Biochemist: The antibody Fv covers a mostly helical patch, with a short loop, on a bacterial tetratricopeptide repeat protein. Numbering runs sequentially along each chain.

The target: MAIQHLQALELAAQGDWNGAHRLIQNYEDSFACMIHGYLHYVEGDKGNAAYWYQRAGRSVPASSLSEEFDRLYNLAKQI

The starting Fv: VH: EVKLVESGPELKKPGETVKISCKASGFNIAGRQINWVKQAPGKGLKWMGWIFKIYNRITYADDFKGRFAFSLETSASTAYLQINNLKNEDTATYFCARFPTVKEGIPYWGQGTTLTVSS VL: DIVMTQAPATLSVTPGDRVSLSCRASQSVDDKLYWYQQKSHESPRLLLKYATSRASGIPSRFSGSGSGSDFTLTINSVEPEDVGMYYCQNGHPSSPTFGGGTKLEIK

Co-folded model of the target and the binder:
């Protein structure tokens, strides 16, 4: 697991959406795509959210924004 | 229309507790940082910290780690500031605010809640 | 927390004067700095974002400069309605602290 996944999630959680987006948009692995999709989901951009989740082989989650963050954050911590 | 509406004036005695509310309309309150700002009479703005509910994160400024607690009730679209063990120096106007970001350059401030703490 | 220091504490001016207000950060905030105006008994009003960019509806007499840790708000020709308090704010959303403010008054 590369450190950029956790860093992007921490930036978002600290209120720095643009910093998180700027960081994660440079990566195209499945996990980076999920984080990228999540950032758009938080902003209500359903089209971009669906695009990036689909690139990770997933649909936009049915879970809450908080539940999805916790899932992504726990995955990122398993470095 | 984005609005933040705070609860009315409070008059308290030292040692008591106060809970100030900040009701949001026009946006999802849980999806944004909600900041609290103190302004004592004749003094400047002092950032107290923020709550960001979707991430379950709370940050307190150094001077506000202790008697101050933020919470948020998503179903009521309302953020809360609680101050325990009130002191005379807590006399101030308290604002809730959504500060500008790169994406949203417009701040939204509550009208302020006046708290007077006196014996 | 980043400490924001403003100077002077008070400016007493004549309408038409060009004035400058200083804001210094205890560490670099890059260009992430906001300026606010606050009139008596009101909520603050955003003047400038990212040190130099005027917010919507702000007159062109207000301009900003600086980056890193030293910032200046300039009012090219003060008008009577400019009386009030002026605050700088660290624009990093994790710790958005304010300066102590500068009072602008007409002598």
């Amino acid at each position: 697991m590369a450190i950029q996944h956790l860093q992007a999630l921490e930036l978002a959680a600290q209120g720095d959406w643009n910093g998180a987006h700027r960081l994660i948009q440079n990566y195209e692995d499945s996990f980076a795509c999920m984080i990228h999709g999540y950032l758009h989901y938080v902003e209500g951009d359903k089209g971009n959210a669906a695009y990036w989740y689909q690139r990770a082989g997933r649909s936009v989650p049915a879970s809450s924004l908080s539940e999805e963050f916790d899932r992504l954050y726990n995955l990122a911590k398993q470095i | 229309e984005v609005k933040l509406v705070e609860s009315g004036p409070e008059l308290k005695k030292p040692g008591e507790t106060v809970k100030i509310s900040c009701k949001a309309s026009g946006f999802n309150i849980a999806g944004r940082q909600i900041n609290w700002v103190k302004q004592a009479p004749g003094k400047g703005l002092k950032w107290m910290g923020w709550i960001f509910k979707i991430y379950n994160r709370i940050t307190y400024a150094d001077d506000f780690k202790g008697r101050f607690a933020f919470s948020l009730e998503t179903s009521a679209s309302t953020a809360y500031l609680q101050i325990n063990n009130l002191k005379n120096e807590d006399t101030a106007t308290y604002f809730c605010a959504r500060f500008p970001t790169v994406k949203e350059g417009i701040p939204y401030w509550g009208q302020g809640t006046t708290l007077t703490v006196s014996s | 927390d980043i400490v924001m220091t403003q100077a002077p504490a008070t400016l007493s001016v004549t309408p038409g004067d060009r004035v400058s207000l200083s804001c210094r950060a205890s560490q670099s905030v890059d260009d992430k700095l906001y300026w606010y105006q606050q009139k008596s008994h009101e909520s603050p009003r955003l003047l400038l974002k990212y040190a130099t960019s005027r917010a919507s509806g702000i007159p062109s007499r207000f301009s900003g400069s600086g980056s890193g840790s030293d910032f200046t708000l300039t009012i090219n020709s003060v008008e009577p309605e400019d009386v009030g308090m002026y605050y700088c704010q660290n624009g990093h959303p994790s710790s958005p602290t304010f300066g102590g403010g500068t009072k602008l008054e007409i002598k």

How should I read the outcomes?

Structural biologist: As predictions: every structure and effect is computed, with no experimental confirmation.

Biochemist: What happens with heavy-chain V102R and light-chain S94N?

Structural biologist: V102 rests against target N18, and S94 grazes target Q14. The modelled interface deteriorates, so the starting design remains the incumbent. N94 settles against Q14, but R102 hardly reaches N18, and that lost packing may outweigh the gain.

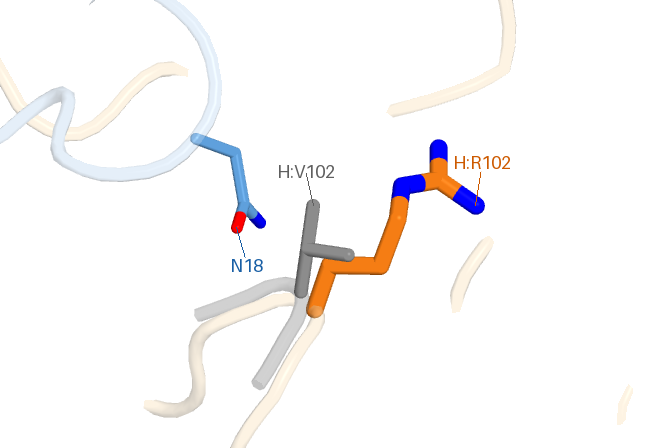
Heavy-chain V102R beside target N18, with the old side chain gray, the new one orange and the target blue. Only one of the repeated predictions is pictured each time, with dashes for its possible hydrogen bonds; the text follows the consensus of the predictions, so the two can differ.

Biochemist: And heavy-chain Y55H with light-chain P93I?

Structural biologist: Y55, in CDR-H2, nestles among target A12, A13, Y38 and F69, while P93 covers the target loop at G15 and D16. This mutant is predicted to destabilize the complex severely. No reliable pose emerges. Smaller, more polar histidine may suit that hydrophobic patch poorly, though either edit could be responsible.

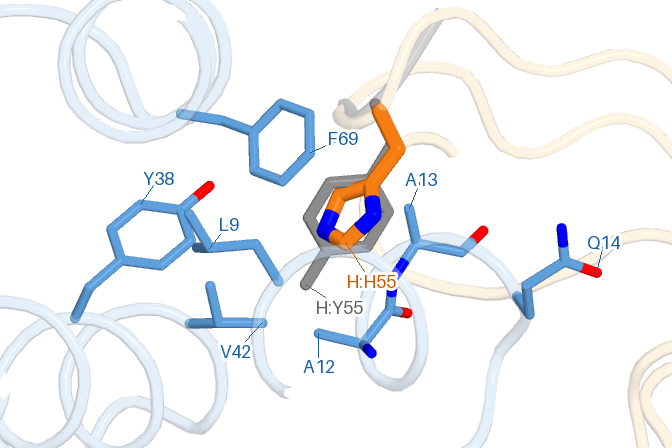
Heavy-chain Y55H, superimposed near target A12, A13, Y38 and F69.

Biochemist: Suppose heavy-chain Y55H comes with R57K instead?

Structural biologist: Alongside the tyrosine's patch, R57 forms a salt bridge with target E10 and lies against target A13. The modelled interface deteriorates sharply, leaving the placement uncertain. Lysine keeps the charge but may lack the reach of arginine's guanidinium; its effect cannot be separated from histidine's.

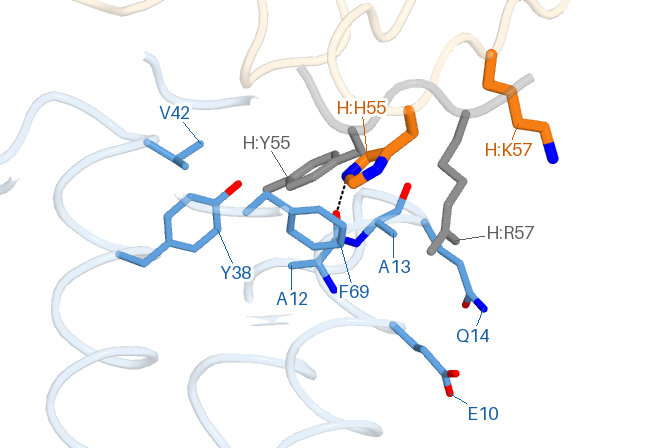
Heavy-chain Y55H and R57K with target E10, A13, Y38 and F69.

Biochemist: What about heavy-chain I54L with light-chain S94A?

Structural biologist: I54 contacts target V42 and L65, its backbone hydrogen-bonding to target S66; S94 skims target Q14. The modelled interface is essentially unchanged, and the incumbent stays. L54 keeps L65 and the hydrogen bond but loses V42, while A94 meets Q14 more closely. These small changes may cancel.

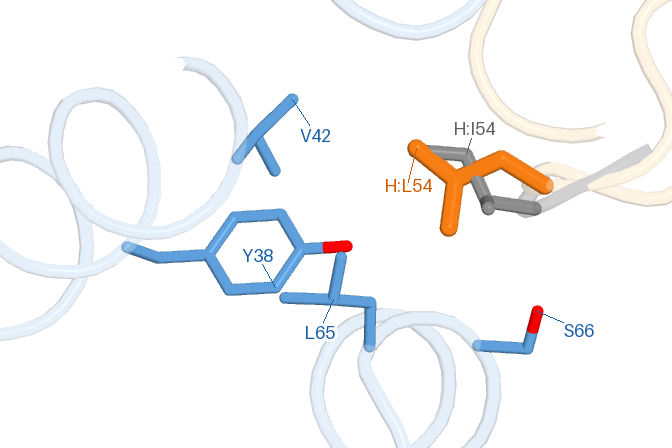
Heavy-chain I54L among target Y38, V42, L65 and S66.

Biochemist: How do heavy-chain T101Q and V102W fare?

Structural biologist: Both are in CDR-H3, where T101 has no steady target contact and V102 meets target N18. The pair is predicted to stabilize the complex, and this mutant becomes the incumbent. Q101 brushes target G15 and N18, while W102 spreads across target W17, V42 and E43. The broad indole plausibly buries more surface, although neither edit is tested alone.

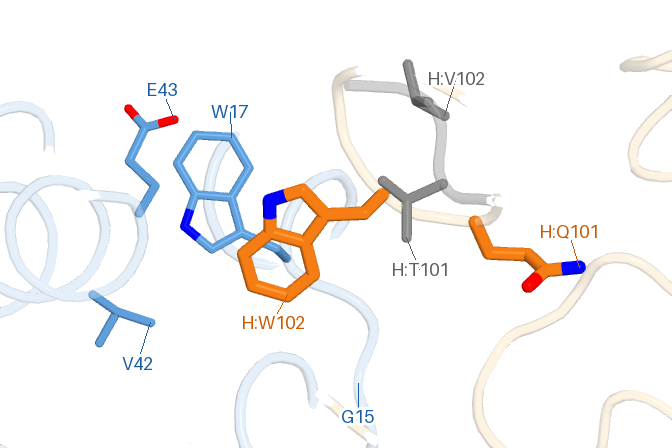
Heavy-chain T101Q and V102W, superimposed near target G15, W17, V42 and E43.

Biochemist: On that background, what do heavy-chain W50S and Y55W do?

Structural biologist: W50 leans on target Q14, and Y55 occupies the patch by target Y38 and F69. The modelled interface deteriorates greatly, with no dependable pose. Serine removes an aromatic surface and tryptophan may crowd the tyrosine's site, so both are suspects.

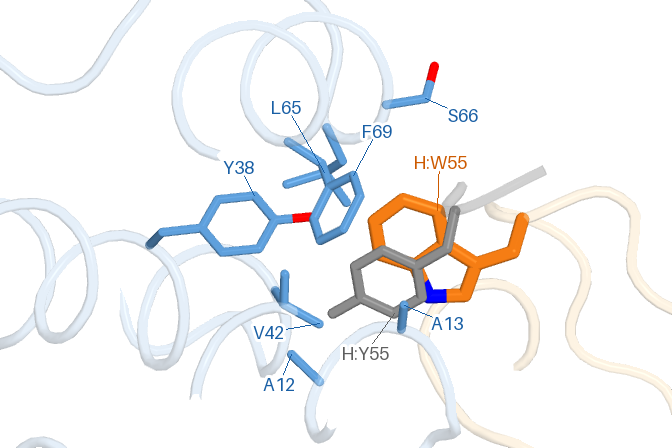
Heavy-chain Y55W with target A12, A13, Y38 and F69.

Biochemist: And heavy-chain K53R plus R57K?

Structural biologist: K53 just reaches target S66, while R57 pairs with target E10. Together the edits are predicted to destabilize the complex strongly. The new contacts cannot be assigned with confidence. Since both edits preserve charge, side-chain shape probably matters at one or both positions.

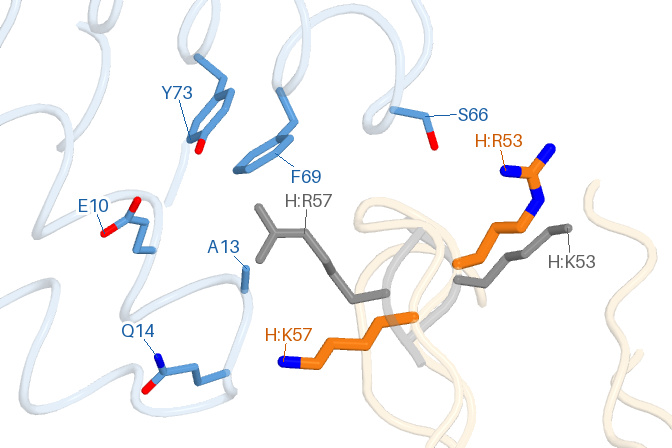
Heavy-chain K53R and R57K near target E10, A13 and S66.

Biochemist: What follows from heavy-chain Q33H and Y55V?

Structural biologist: Q33, in CDR-H1, hydrogen-bonds to the backbone of target Q14 and rests on target G15; Y55 sits in its hydrophobic patch. The modelled interface deteriorates badly, and the Fv has no trustworthy placement. Histidine might miss the hydrogen bond, and valine may be too short to replace a ring.

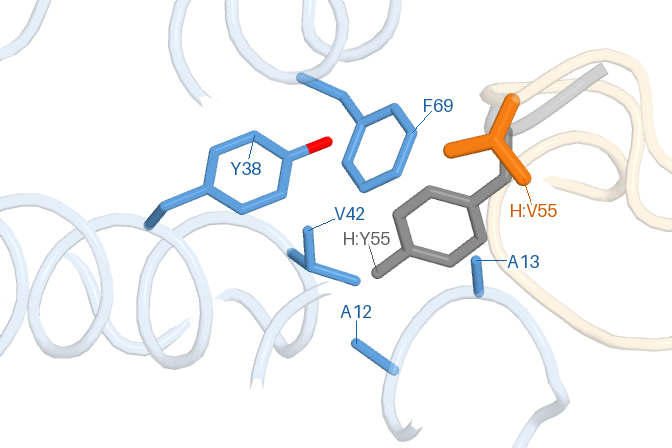
Heavy-chain Y55V, superimposed beside target A12, A13, Y38 and F69.

Biochemist: How about heavy-chain F52T with light-chain S94T?

Structural biologist: F52 lies over target G15, and S94 lightly touches target Q14. This combination is predicted to destabilize the complex greatly, leaving the pose unresolved. Glycine exposes backbone that a flat ring can cover, so losing phenylalanine is a plausible cause, though not an isolated one.

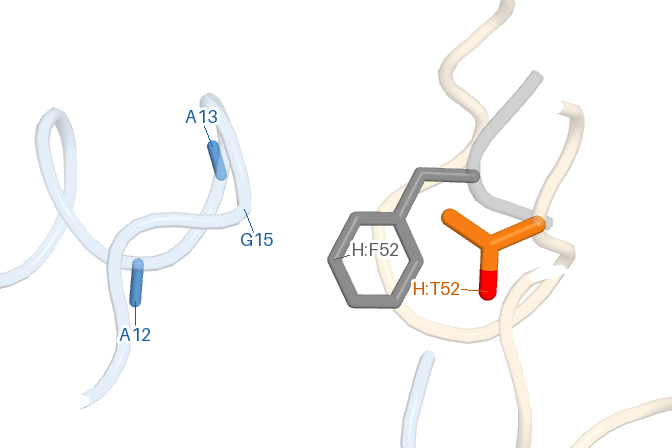
Heavy-chain F52T beside target A12, A13 and G15.

Biochemist: And heavy-chain I54F with Y55K?

Structural biologist: I54 meets target V42 and L65, next to Y55 on target Y38 and F69. The modelled interface deteriorates steeply, and no convincing pose remains. Lysine would put charge into a largely nonpolar site, while phenylalanine might be too bulky beside it.

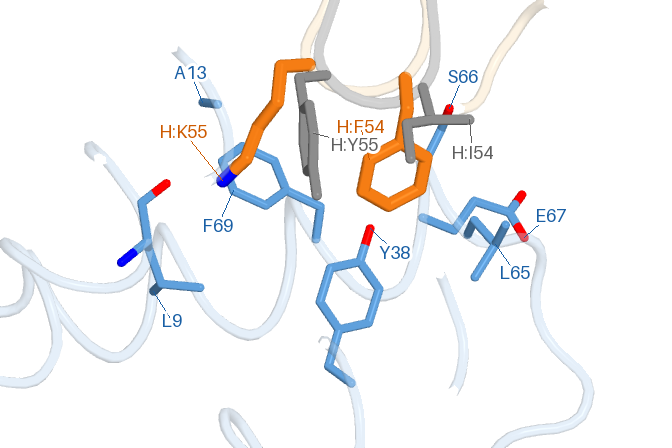
Heavy-chain I54F and Y55K, superimposed near target Y38, L65, S66 and F69.

Biochemist: What do heavy-chain G31A and K103R bring?

Structural biologist: G31 grazes target V42. K103, which lies against target W17 in the starting design, forms a salt bridge with target E43 in the incumbent. The modelled interface improves, and both edits carry forward. A31 lightly contacts target V42 and L65. R103 keeps the salt bridge, rests against W17 and makes a backbone hydrogen bond to target N18. Arginine may suit this aromatic and acidic neighbourhood, though alanine could contribute too.

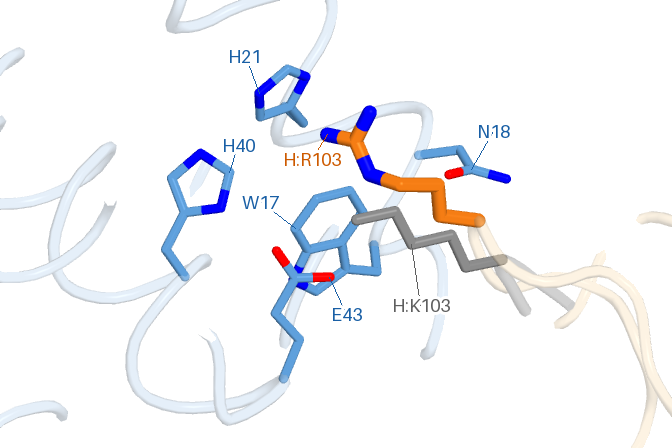
Heavy-chain K103R with target W17, N18 and E43.

Biochemist: What about heavy-chain G105S and light-chain S94K?

Structural biologist: G105 has no persistent target contact, and S94 skims target Q14. The mutant is predicted to destabilize the complex, so the incumbent stands. K94 lies against Q14 and S105 gains no steady contact, but heavy-chain W102 loses target V42 and heavy-chain R103 loses its salt bridge. Replacing a flexible glycine may reshape CDR-H3, although the lysine could also shift the fit.

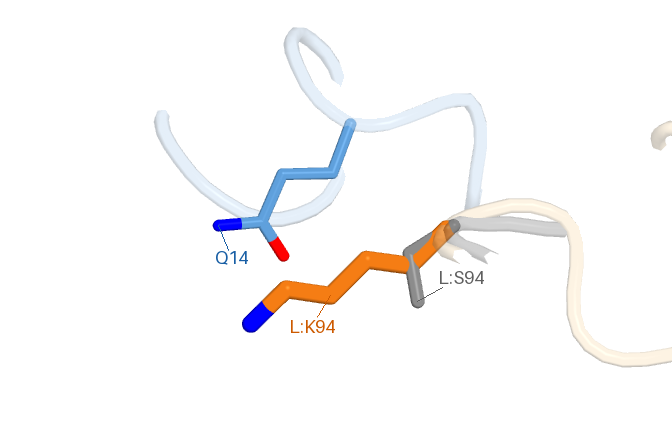
Light-chain S94K beside target Q14.

Biochemist: Take heavy-chain Y55P with Q101Y.

Structural biologist: Y55 fills the patch by target A12 and A13, and Q101 now makes a backbone hydrogen bond to target N18. The modelled interface deteriorates severely, with no reliable geometry to inspect. Proline removes the aromatic ring and constrains the backbone, which may distort CDR-H2; the added tyrosine's role is unclear.

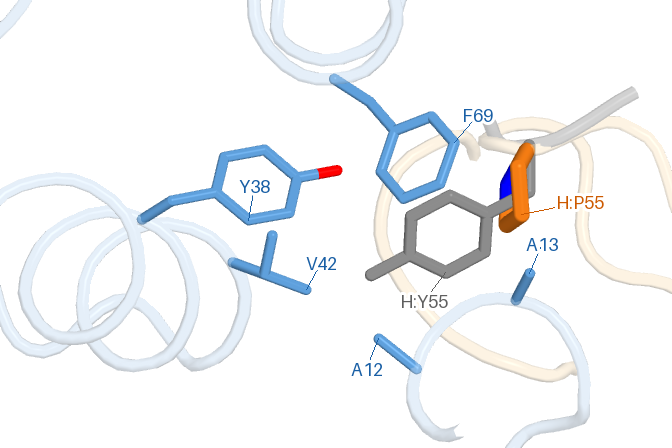
Heavy-chain Y55P among target A12, A13, Y38 and F69.

Biochemist: And heavy-chain F52Y with I54L?

Structural biologist: F52 covers target G15, while I54 engages target V42, L65 and S66. These edits are predicted to destabilize the complex substantially. Yet Y52 still covers G15, and L54 keeps those partners and the hydrogen bond, so the contacts do not explain it. Because I54L appears in an earlier neutral mutant, suspicion falls tentatively on the added hydroxyl.

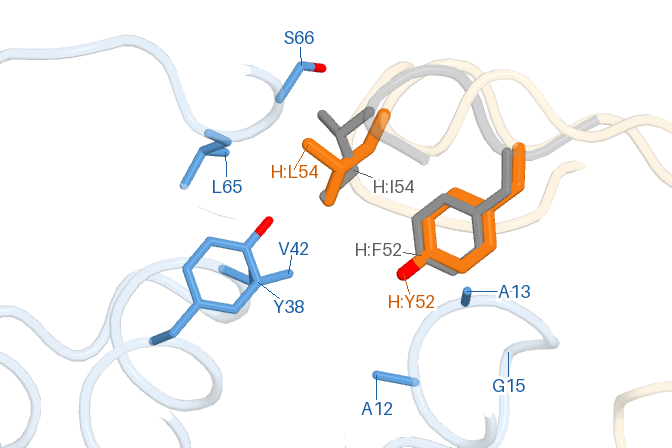
Heavy-chain F52Y and I54L with target G15, V42, L65 and S66.

Biochemist: How do heavy-chain Y55L and W102L compare with the incumbent?

Structural biologist: Y55 contacts the patch around target F69, and W102 spans target W17, V42 and E43. The modelled interface deteriorates drastically, and the pose is uncertain. Leucine is still hydrophobic, which suggests that one or both sites also need a ring's size and shape.

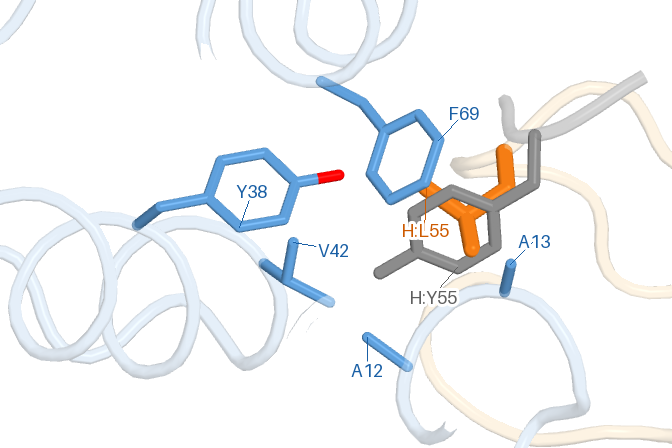
Heavy-chain Y55L near target A12, A13, Y38 and F69.

Biochemist: What happens with heavy-chain A31L and W50R?

Structural biologist: A31 brushes target V42 and L65, and W50 rests on target Q14. The mutant is predicted to destabilize the complex strongly. L31 stays in light contact. R50 hydrogen-bonds to the Q14 backbone, but heavy-chain Q33 loses its own bond there, and heavy-chain W102 loses target W17 and V42. Arginine may displace Q33 and disturb the wider fit.

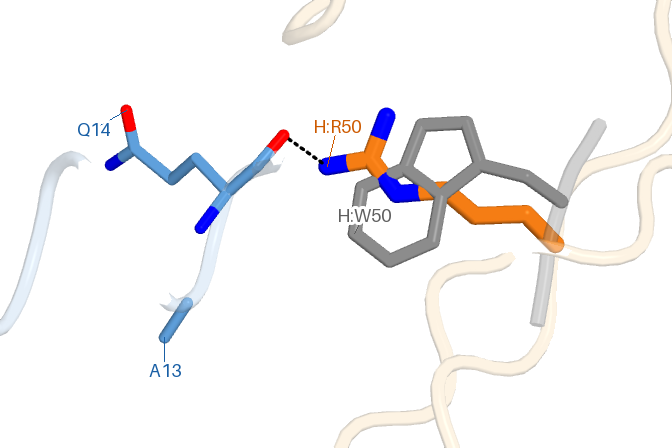
Heavy-chain W50R beside target A13 and Q14.

Biochemist: Where does that leave the design?

Structural biologist: The best overall carries heavy-chain G31A, T101Q, V102W and K103R. Its modelled interface improves on the start and is confidently predicted.

Its sequence: VH: EVKLVESGPELKKPGETVKISCKASGFNIAARQINWVKQAPGKGLKWMGWIFKIYNRITYADDFKGRFAFSLETSASTAYLQINNLKNEDTATYFCARFPQWREGIPYWGQGTTLTVSS VL: DIVMTQAPATLSVTPGDRVSLSCRASQSVDDKLYWYQQKSHESPRLLLKYATSRASGIPSRFSGSGSGSDFTLTINSVEPEDVGMYYCQNGHPSSPTFGGGTKLEIK

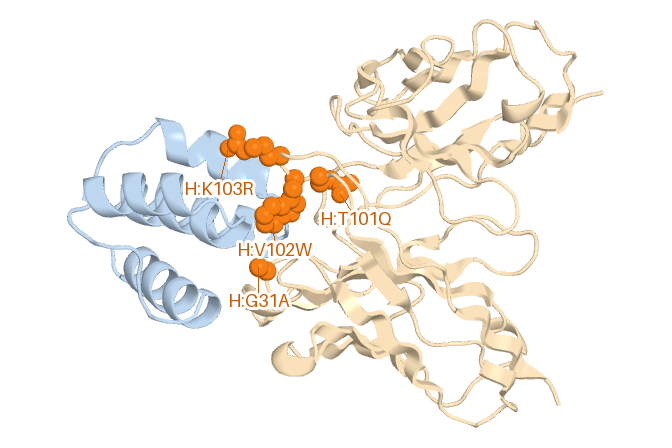
The whole final complex, with the target pale blue, the binder pale orange and side chains that differ from the start as orange spheres.

Biochemist: So what does this target want from a binder?

Structural biologist: The predictions favor keeping heavy-chain Q33, W50 and F52 and light-chain P93 over target Q14 to D16, supplying a hydrogen bond and rings for close packing. On the target helices, they favor an aliphatic residue at heavy-chain 54 against L65, tyrosine at heavy-chain 55 by Y38 and F69, and arginine at heavy-chain 57 opposite E10. In CDR-H3, they favor heavy-chain Q101, W102 and R103 together, offering backbone hydrogen bonds to target N18, a broad surface for target W17 and a positive charge for target E43.

They argue against replacing heavy-chain Y55, since every such mutant fares far worse, albeit always with a second edit. With the same caveat, avoid even conservative heavy-chain edits such as F52Y and R57K, and avoid gaining a contact at target Q14 at the expense of those CDR-H3 already makes.